Scientist: The target, an endonuclease from an unclassified Alphabaculovirus, sets hydrophobic side chains among many lysines and arginines. How can a minibinder cover the former while accommodating all that charge?

The target sequence is MFDNRLYSIYIIQTDKNQYYTGITSNVKKRFQQHVNGNGAKFLKCKNKIELVFQTPYTMCLSCSLKVEKKIKKRTKAFKIKLIKGCVDITKLVPPICRKRLCK

The starting binder is GLESEDEIIDINVDINGQEISFEVKNNKEDIKKKVEQALKENGYSEDAIDFIVEMIDIVIEYSDDFDHIIEVIIEIIKEVLEEQ

A model of the two together, with the target as the first chain:
């Protein structure tokens, strides 16, 4: 019943050119929570945020958390390349997670 | 001295119009315990609660930032329980 939930990794850009990386099973709903000030502390009370990137919903929770962590550690230049579609995000997913069928 | 060990966060979650409020300490085991307790007290199904607790274990394992843990856990609770 609950065991096939899949996650998207998304990136939000602020009006100060800061990038927030997150995961969610519903990007549209989560973004609205951020806009309303009911989301991440980093994004609270910021009315000028923009959803600039999301993946398809293909990763289980553990894989999505691992990939999110890797992206958060990368440079702003890397994140811009990711947003522009110049990086294959599946290459960040650990091979062992791909073989286990993310659940 | 009142430092980070005394940090208590009030969690307010709205699930299809039902508001649930509880407090958690900056402690991974307290987070799991308080979430389970709050959901049981509000009459959610044992199957949904068990699944949410299992997901919390994953979040705690892969995140060391208390604020990140809480953010992800709240989202999981809303997504699982709002599908019912």

Colleague: Our structures are computed, and every effect comes from scoring a predicted interface rather than from measurement. Each variant is compared with the parent sequence, the best design up to that point.

Scientist: In the binder's third helix, Glu82 forms a salt bridge with target Lys29, while terminal Gln84 grazes target Phe2. Do glutamate 82 to arginine and glutamine 84 to proline compromise recognition?

Colleague: Yes, predicted recognition is compromised, and no reliable binding arrangement emerges. Arginine may repel the lysine, though proline could contribute. The parent stays.

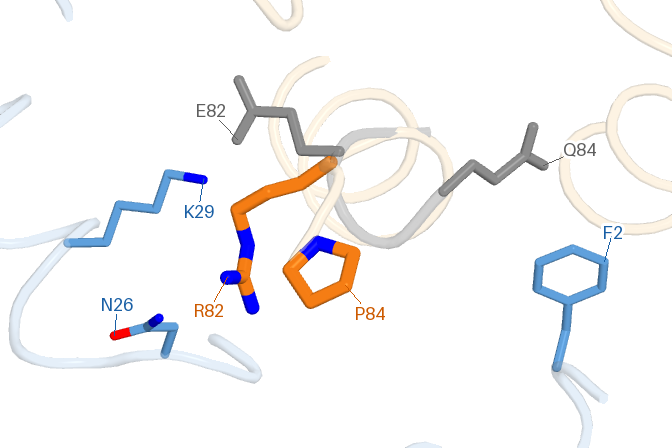
Glutamate 82 to arginine and glutamine 84 to proline, overlaid on the parent pose near target Phe2 and Lys29, with old side chains gray, new ones orange and target residues blue. The close-ups each come from a single predicted structure, whose polar contacts are dashed; the text follows the consensus of the predictions, so the two can differ.

Scientist: Binder Glu83 pairs with target Arg5. Could glutamate 83 to methionine give a tighter hold?

Colleague: No, a looser hold is predicted, with uncertain placement. Methionine cannot replace the salt bridge, which probably explains the loss.

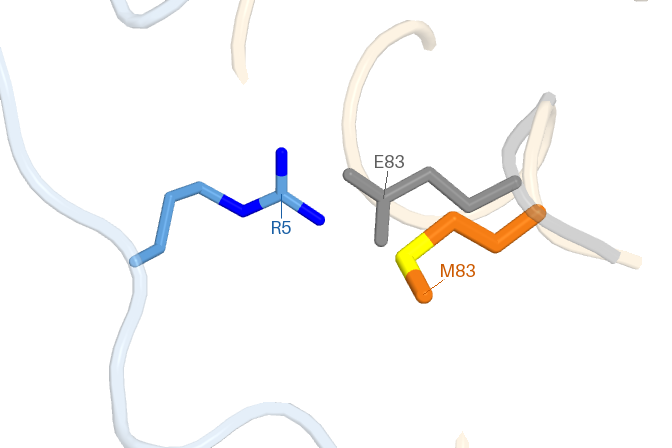
Glutamate 83 to methionine, overlaid on the parent pose near target Arg5.

Scientist: Binder Phe51, in the second helix, rests against target Phe2 and Asp3, and binder His68, in the third, hydrogen-bonds to target Glu68. How do you rate phenylalanine 51 to serine with histidine 68 to serine?

Colleague: The pair hurts predicted binding. Without a trustworthy model of the complex, I cannot say which serine is responsible.

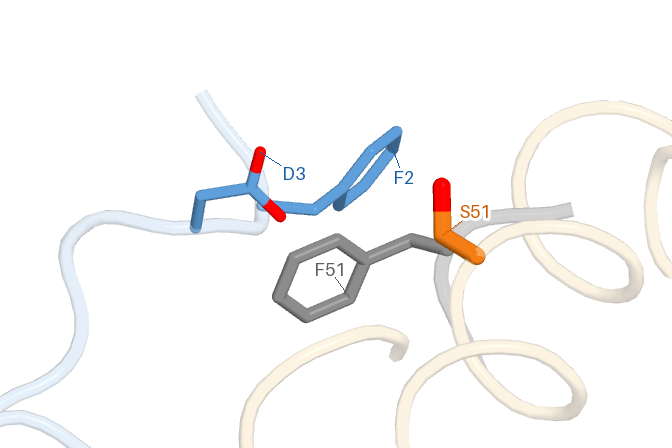
Phenylalanine 51 to serine, with target Phe2 and Asp3.

Scientist: Binder Met55, a turn beyond Phe51, touches target Leu61. Would phenylalanine 51 to methionine with methionine 55 to arginine outcompete the parent?

Colleague: No, it would plausibly lose, and its modelled position is unclear. A charge beside leucine may be costly, but the substitutions aren't separated.

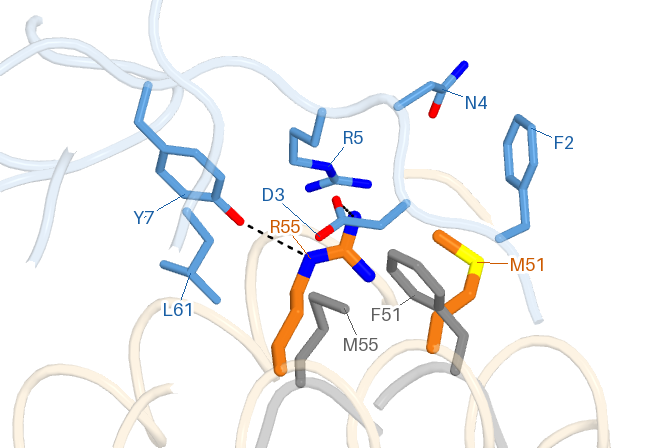
Phenylalanine 51 to methionine and methionine 55 to arginine, with target Phe2, Asp3 and Leu61.

Scientist: Binder Ala48 touches target Phe2. Binder Glu71 hydrogen-bonds to target Tyr20, pairs with Arg30 and touches Ala40. With alanine 48 to leucine and glutamate 71 to methionine, would binding get stronger?

Colleague: No, it is predicted to weaken, with no dependable docking geometry. Leucine might crowd the phenylalanine, but this pair cannot assign blame.

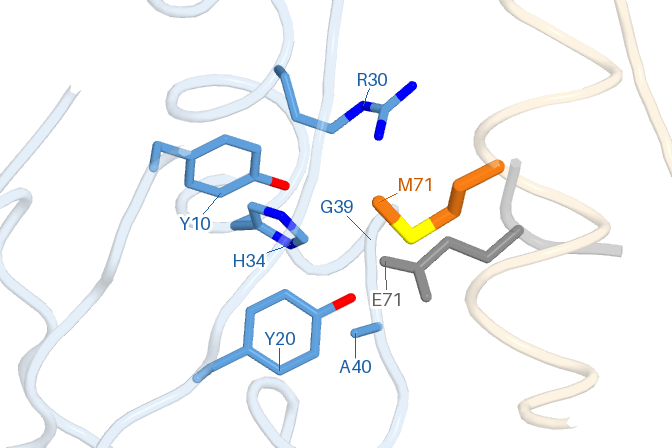
Glutamate 71 to methionine, with target Tyr20, Arg30 and Ala40.

Scientist: Binder His68 still bonds to target Glu68, and binder Glu79 pairs with target Arg5 and hydrogen-bonds to Ser25. Is histidine 68 to valine with glutamate 79 to asparagine an upgrade?

Colleague: Yes, a large predicted upgrade, and the new parent sequence. Val68 only brushes target Leu65, Glu68 and Lys72, while Asn79 lies against target Arg5 and keeps the Ser25 bond. Binder Asp67 loses its salt bridge to target Lys41, but binder Asp65 gains one to target Lys72, and binder Val72 reaches target Ile23. Shorter side chains may let the helix seat better, though neither earns the credit alone.

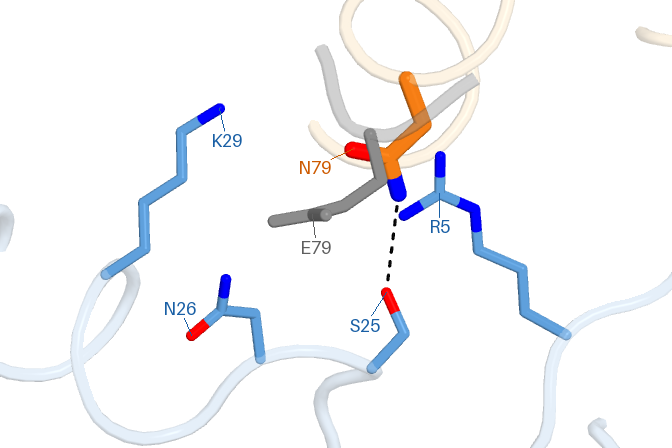
Glutamate 79 to asparagine, with target Arg5 and Ser25.

Scientist: Binder Glu75 hydrogen-bonds to target Thr24 and Ser25, and binder Ile76 skims target Tyr7 and Leu61. Do glutamate 75 to lysine and isoleucine 76 to glutamate compromise recognition?

Colleague: Yes, severely, and the prediction finds no convincing complex. Lysine cannot accept hydrogen bonds, and glutamate brings charge to a hydrophobic spot; either could be damaging.

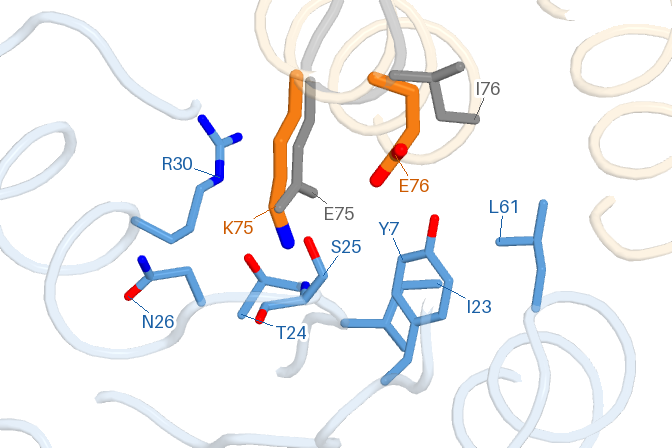
Glutamate 75 to lysine and isoleucine 76 to glutamate, overlaid on the parent pose near target Thr24, Ser25 and Leu61.

Scientist: Binder Phe51 still leans on target Phe2. Could phenylalanine 51 to glycine tighten the hold?

Colleague: No, the predicted hold stays similar, so the parent remains. Glycine hardly reaches target Phe2, and binder Ala48 and Val80 lose it. New contacts may compensate, including a salt bridge from binder Glu7 to target Lys41. The ring appears dispensable here.

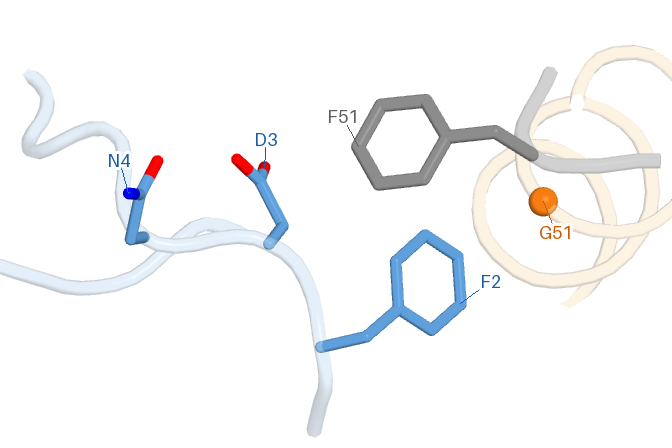
Phenylalanine 51 to glycine, with target Phe2 and Asp3.

Scientist: Binder Ile58 sits against target Leu61 and Ser62, and Asp64, in a binder loop, pairs with target Lys69. What's your rating of isoleucine 58 to histidine with aspartate 64 to glutamate?

Colleague: It hurts predicted binding badly, leaving the orientation unresolved. Glutamate preserves the charge, so I suspect the polar histidine against leucine, without proof.

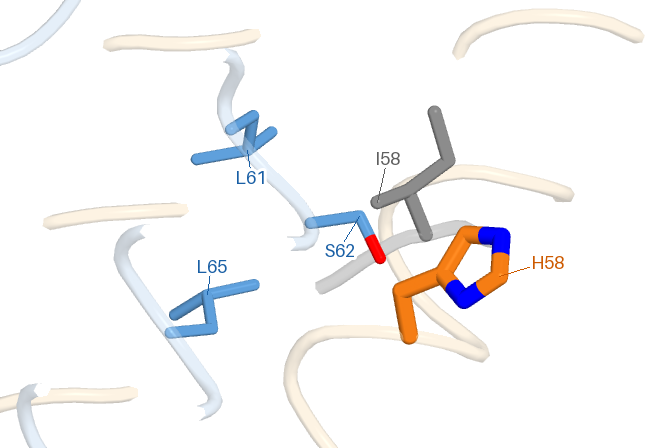
Isoleucine 58 to histidine, with target Leu61, Ser62 and Leu65.

Scientist: Binder Val72 contacts target Ile23, and binder Glu75 bonds to target Thr24 and Ser25. Would valine 72 to threonine with glutamate 75 to leucine outcompete the parent?

Colleague: No, it is expected to lose heavily, and no credible fit appears. Leucine cannot make those hydrogen bonds, and threonine puts a hydroxyl beside isoleucine. Both variants lacking Glu75 fare badly, suggesting it matters, although each carries another substitution.

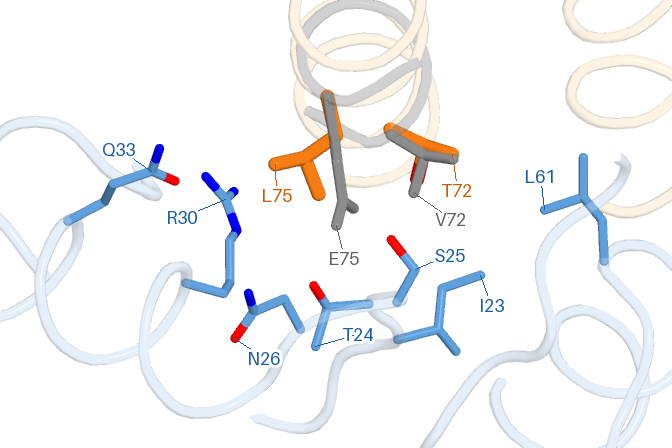
Valine 72 to threonine and glutamate 75 to leucine, overlaid on the parent pose near target Ile23, Thr24 and Ser25.

Scientist: Binder Met55 touches target Leu61, and binder Tyr62 spans target Ser62, Leu65 and Lys66. Would methionine 55 to phenylalanine with tyrosine 62 to asparagine strengthen binding?

Colleague: No, modelled binding weakens. Phe55 keeps the leucine contact, but Asn62 reaches only target Leu65 and Lys66, and binder Ala48 and Val80 leave target Phe2. Losing tyrosine's broad surface is one possible cause.

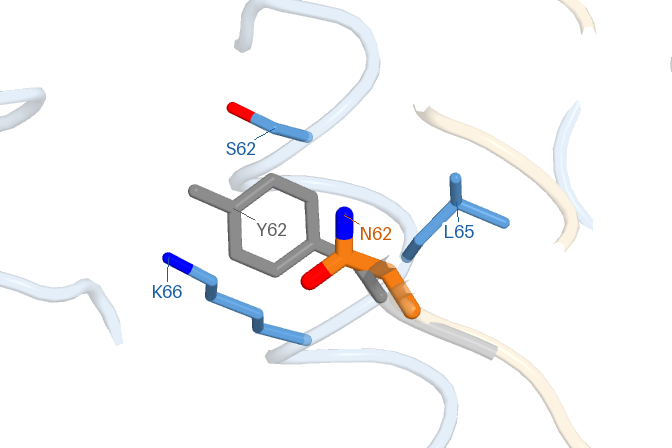
Tyrosine 62 to asparagine, with target Ser62, Leu65 and Lys66.

Scientist: Binder Glu54 has no lasting target contact, and binder Val68 only brushes target Leu65, Glu68 and Lys72. Is glutamate 54 to serine with valine 68 to threonine an upgrade?

Colleague: Yes, a predicted upgrade, and both carry forward. Ser54 also stays clear, while Thr68 nestles against target Glu68 and hydrogen-bonds to it. Adding a hydroxyl while keeping valine's compact shape is the likelier explanation, though it isn't isolated.

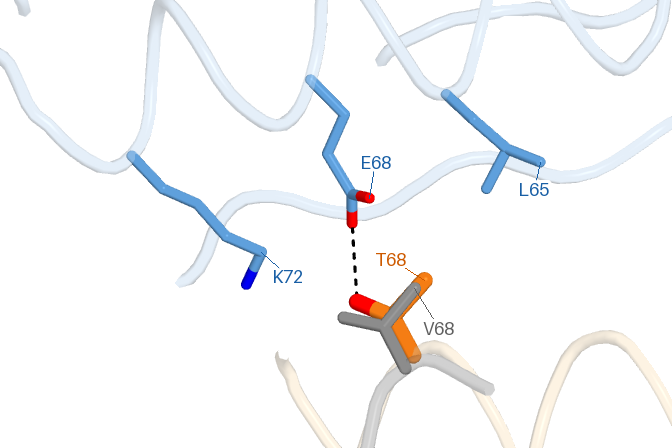
Valine 68 to threonine, with target Leu65, Glu68 and Lys72.

Scientist: Binder Glu71 still engages target Tyr20, Arg30 and Ala40. Does glutamate 71 to methionine, by itself, compromise recognition?

Colleague: No, predicted recognition improves, making this the parent sequence. Met71 gives up the Tyr20 bond and Arg30 salt bridge but keeps a backbone hydrogen bond to Arg30, and lies along target Arg30, His34, Gly39 and Ala40. Burying that surface probably outweighs the lost charge pair. Its earlier setback may reflect the accompanying Leu48 or the different parent.

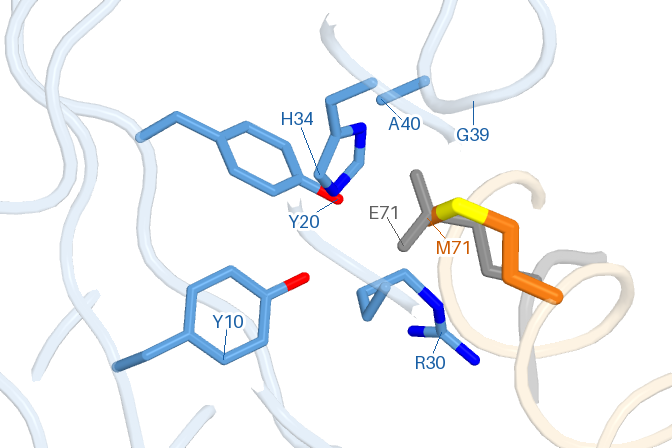
Glutamate 71 to methionine, with target Arg30, His34, Gly39 and Ala40.

Scientist: Glu3, in a binder loop, makes no persistent target contact, and binder Lys78 sits near target Lys29. Could glutamate 3 to glycine with lysine 78 to glutamine give a tighter hold?

Colleague: Yes, a tighter predicted hold, and both join the parent sequence. Gly3 makes no steady contact either, while Gln78 hydrogen-bonds to target Lys29. Trading repulsion for a hydrogen bond probably helps, though glycine may contribute.

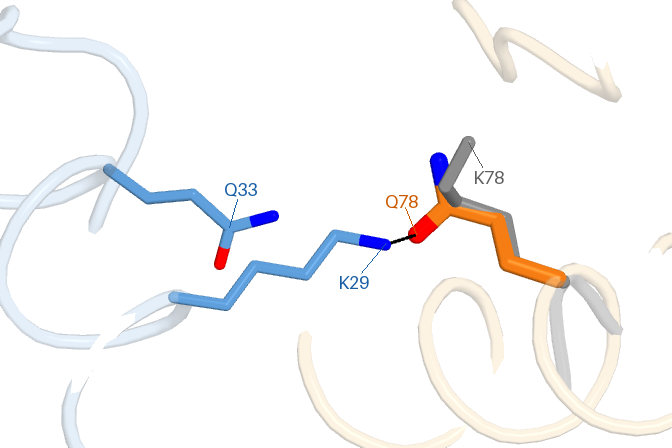
Lysine 78 to glutamine, with target Lys29 and Gln33.

Scientist: Binder Asp67 touches target Ala40 and Lys41, bonding to the lysine's backbone. Binder Asn79 meets target Arg5 and Ser25. How do aspartate 67 to serine and asparagine 79 to arginine rate?

Colleague: They hurt predicted binding greatly. Ser67 hydrogen-bonds to target Arg30 and the Ala40 backbone, while Arg79 approaches the like charge of target Arg5. The binder shifts, losing contacts with target Phe2 and Leu61. Repulsion is a plausible cause, but serine may share the blame.

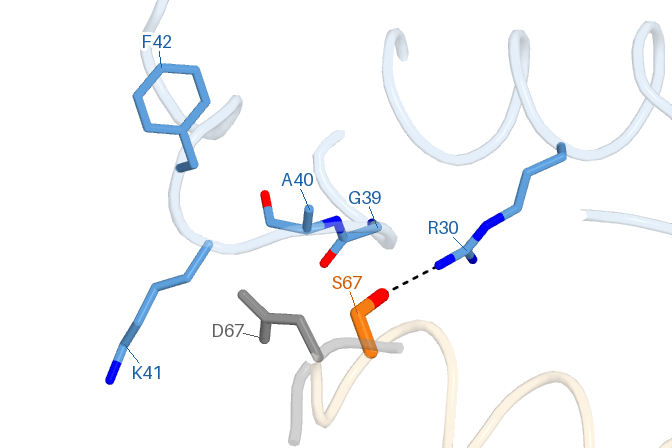
Aspartate 67 to serine, with target Arg30, Ala40 and Lys41.

Scientist: Binder Asn79 touches target Arg5 and hydrogen-bonds to Ser25. Would asparagine 79 to alanine alone outcompete the parent?

Colleague: No, the prediction has it losing. Ala79 still touches target Arg5 but cannot bond to Ser25 through its side chain, and binder Ala48 and Val80 slip off target Phe2. That hydrogen bond likely helps position the helix.

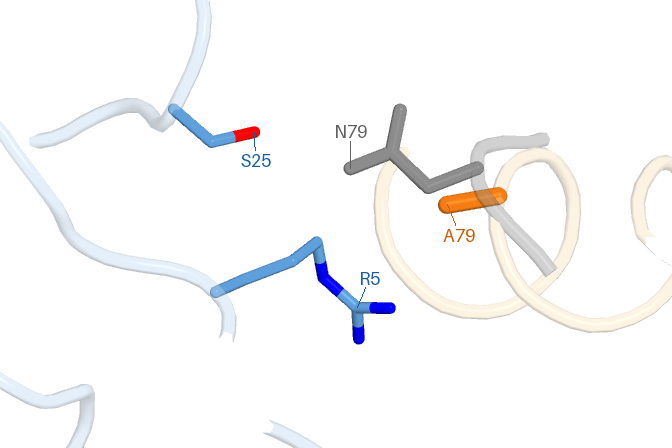
Asparagine 79 to alanine, with target Arg5 and Ser25.

Scientist: Binder Asp65, in a loop, pairs with target Lys72, and binder Gln84 rests on target Phe2. With aspartate 65 to leucine and glutamine 84 to isoleucine, would binding get stronger?

Colleague: No, it is predicted to weaken sharply, with no well-defined placement. The missing salt bridge is my suspect, though isoleucine could also interfere.

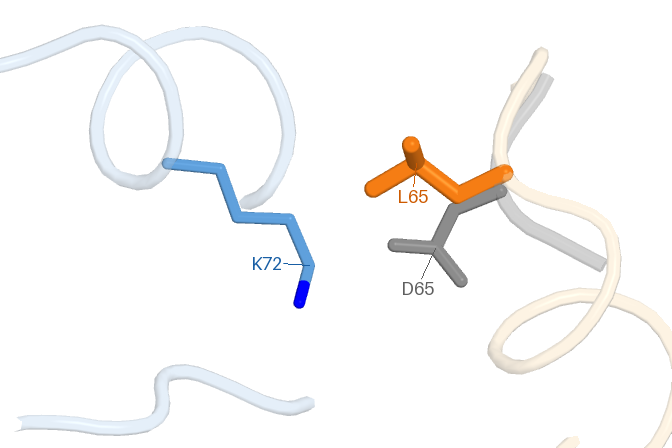
Aspartate 65 to leucine, overlaid on the parent pose near target Lys72.

Scientist: Which design comes out best overall?

Colleague: The one carrying Gly3, Ser54, Thr68, Met71, Gln78 and Asn79. Its modelled interface is confident, and its predicted binding far exceeds the starting binder's.

Its sequence is GLGSEDEIIDINVDINGQEISFEVKNNKEDIKKKVEQALKENGYSEDAIDFIVSMIDIVIEYSDDFDTIIMVIIEIIQNVLEEQ

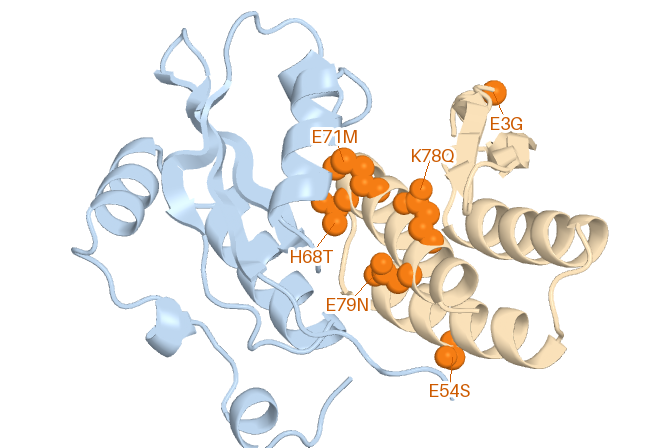
The final complex, with the target pale blue, the binder pale orange and side chains that differ from the start as orange spheres.

Scientist: So what does this target want from a binder?

Colleague: The predictions favor hydrophobic coverage bordered by well-placed polar groups. Binder Met55, Ile58, Val59 and Tyr62 cover the helix bearing target Leu61 and Leu65, binder Val72 meets target Ile23, and binder Met71 lies between target Arg30 and Ala40. The ring at binder position 51 seems optional.

They also favor hydrogen bonds from binder Glu75 and Asn79 to target Ser25, binder Thr68 to target Glu68, and binder Gln78 to target Lys29. Acids at binder positions 64, 65 and 83 suit target Lys69, Lys72 and Arg5. The evidence is cleanest at binder positions 51, 71, 79 and 83, which are changed singly.

The predictions argue against placing positive charges beside target Arg5 or Lys29, or strongly polar groups against target Leu61, and against assuming that every salt bridge is worth keeping.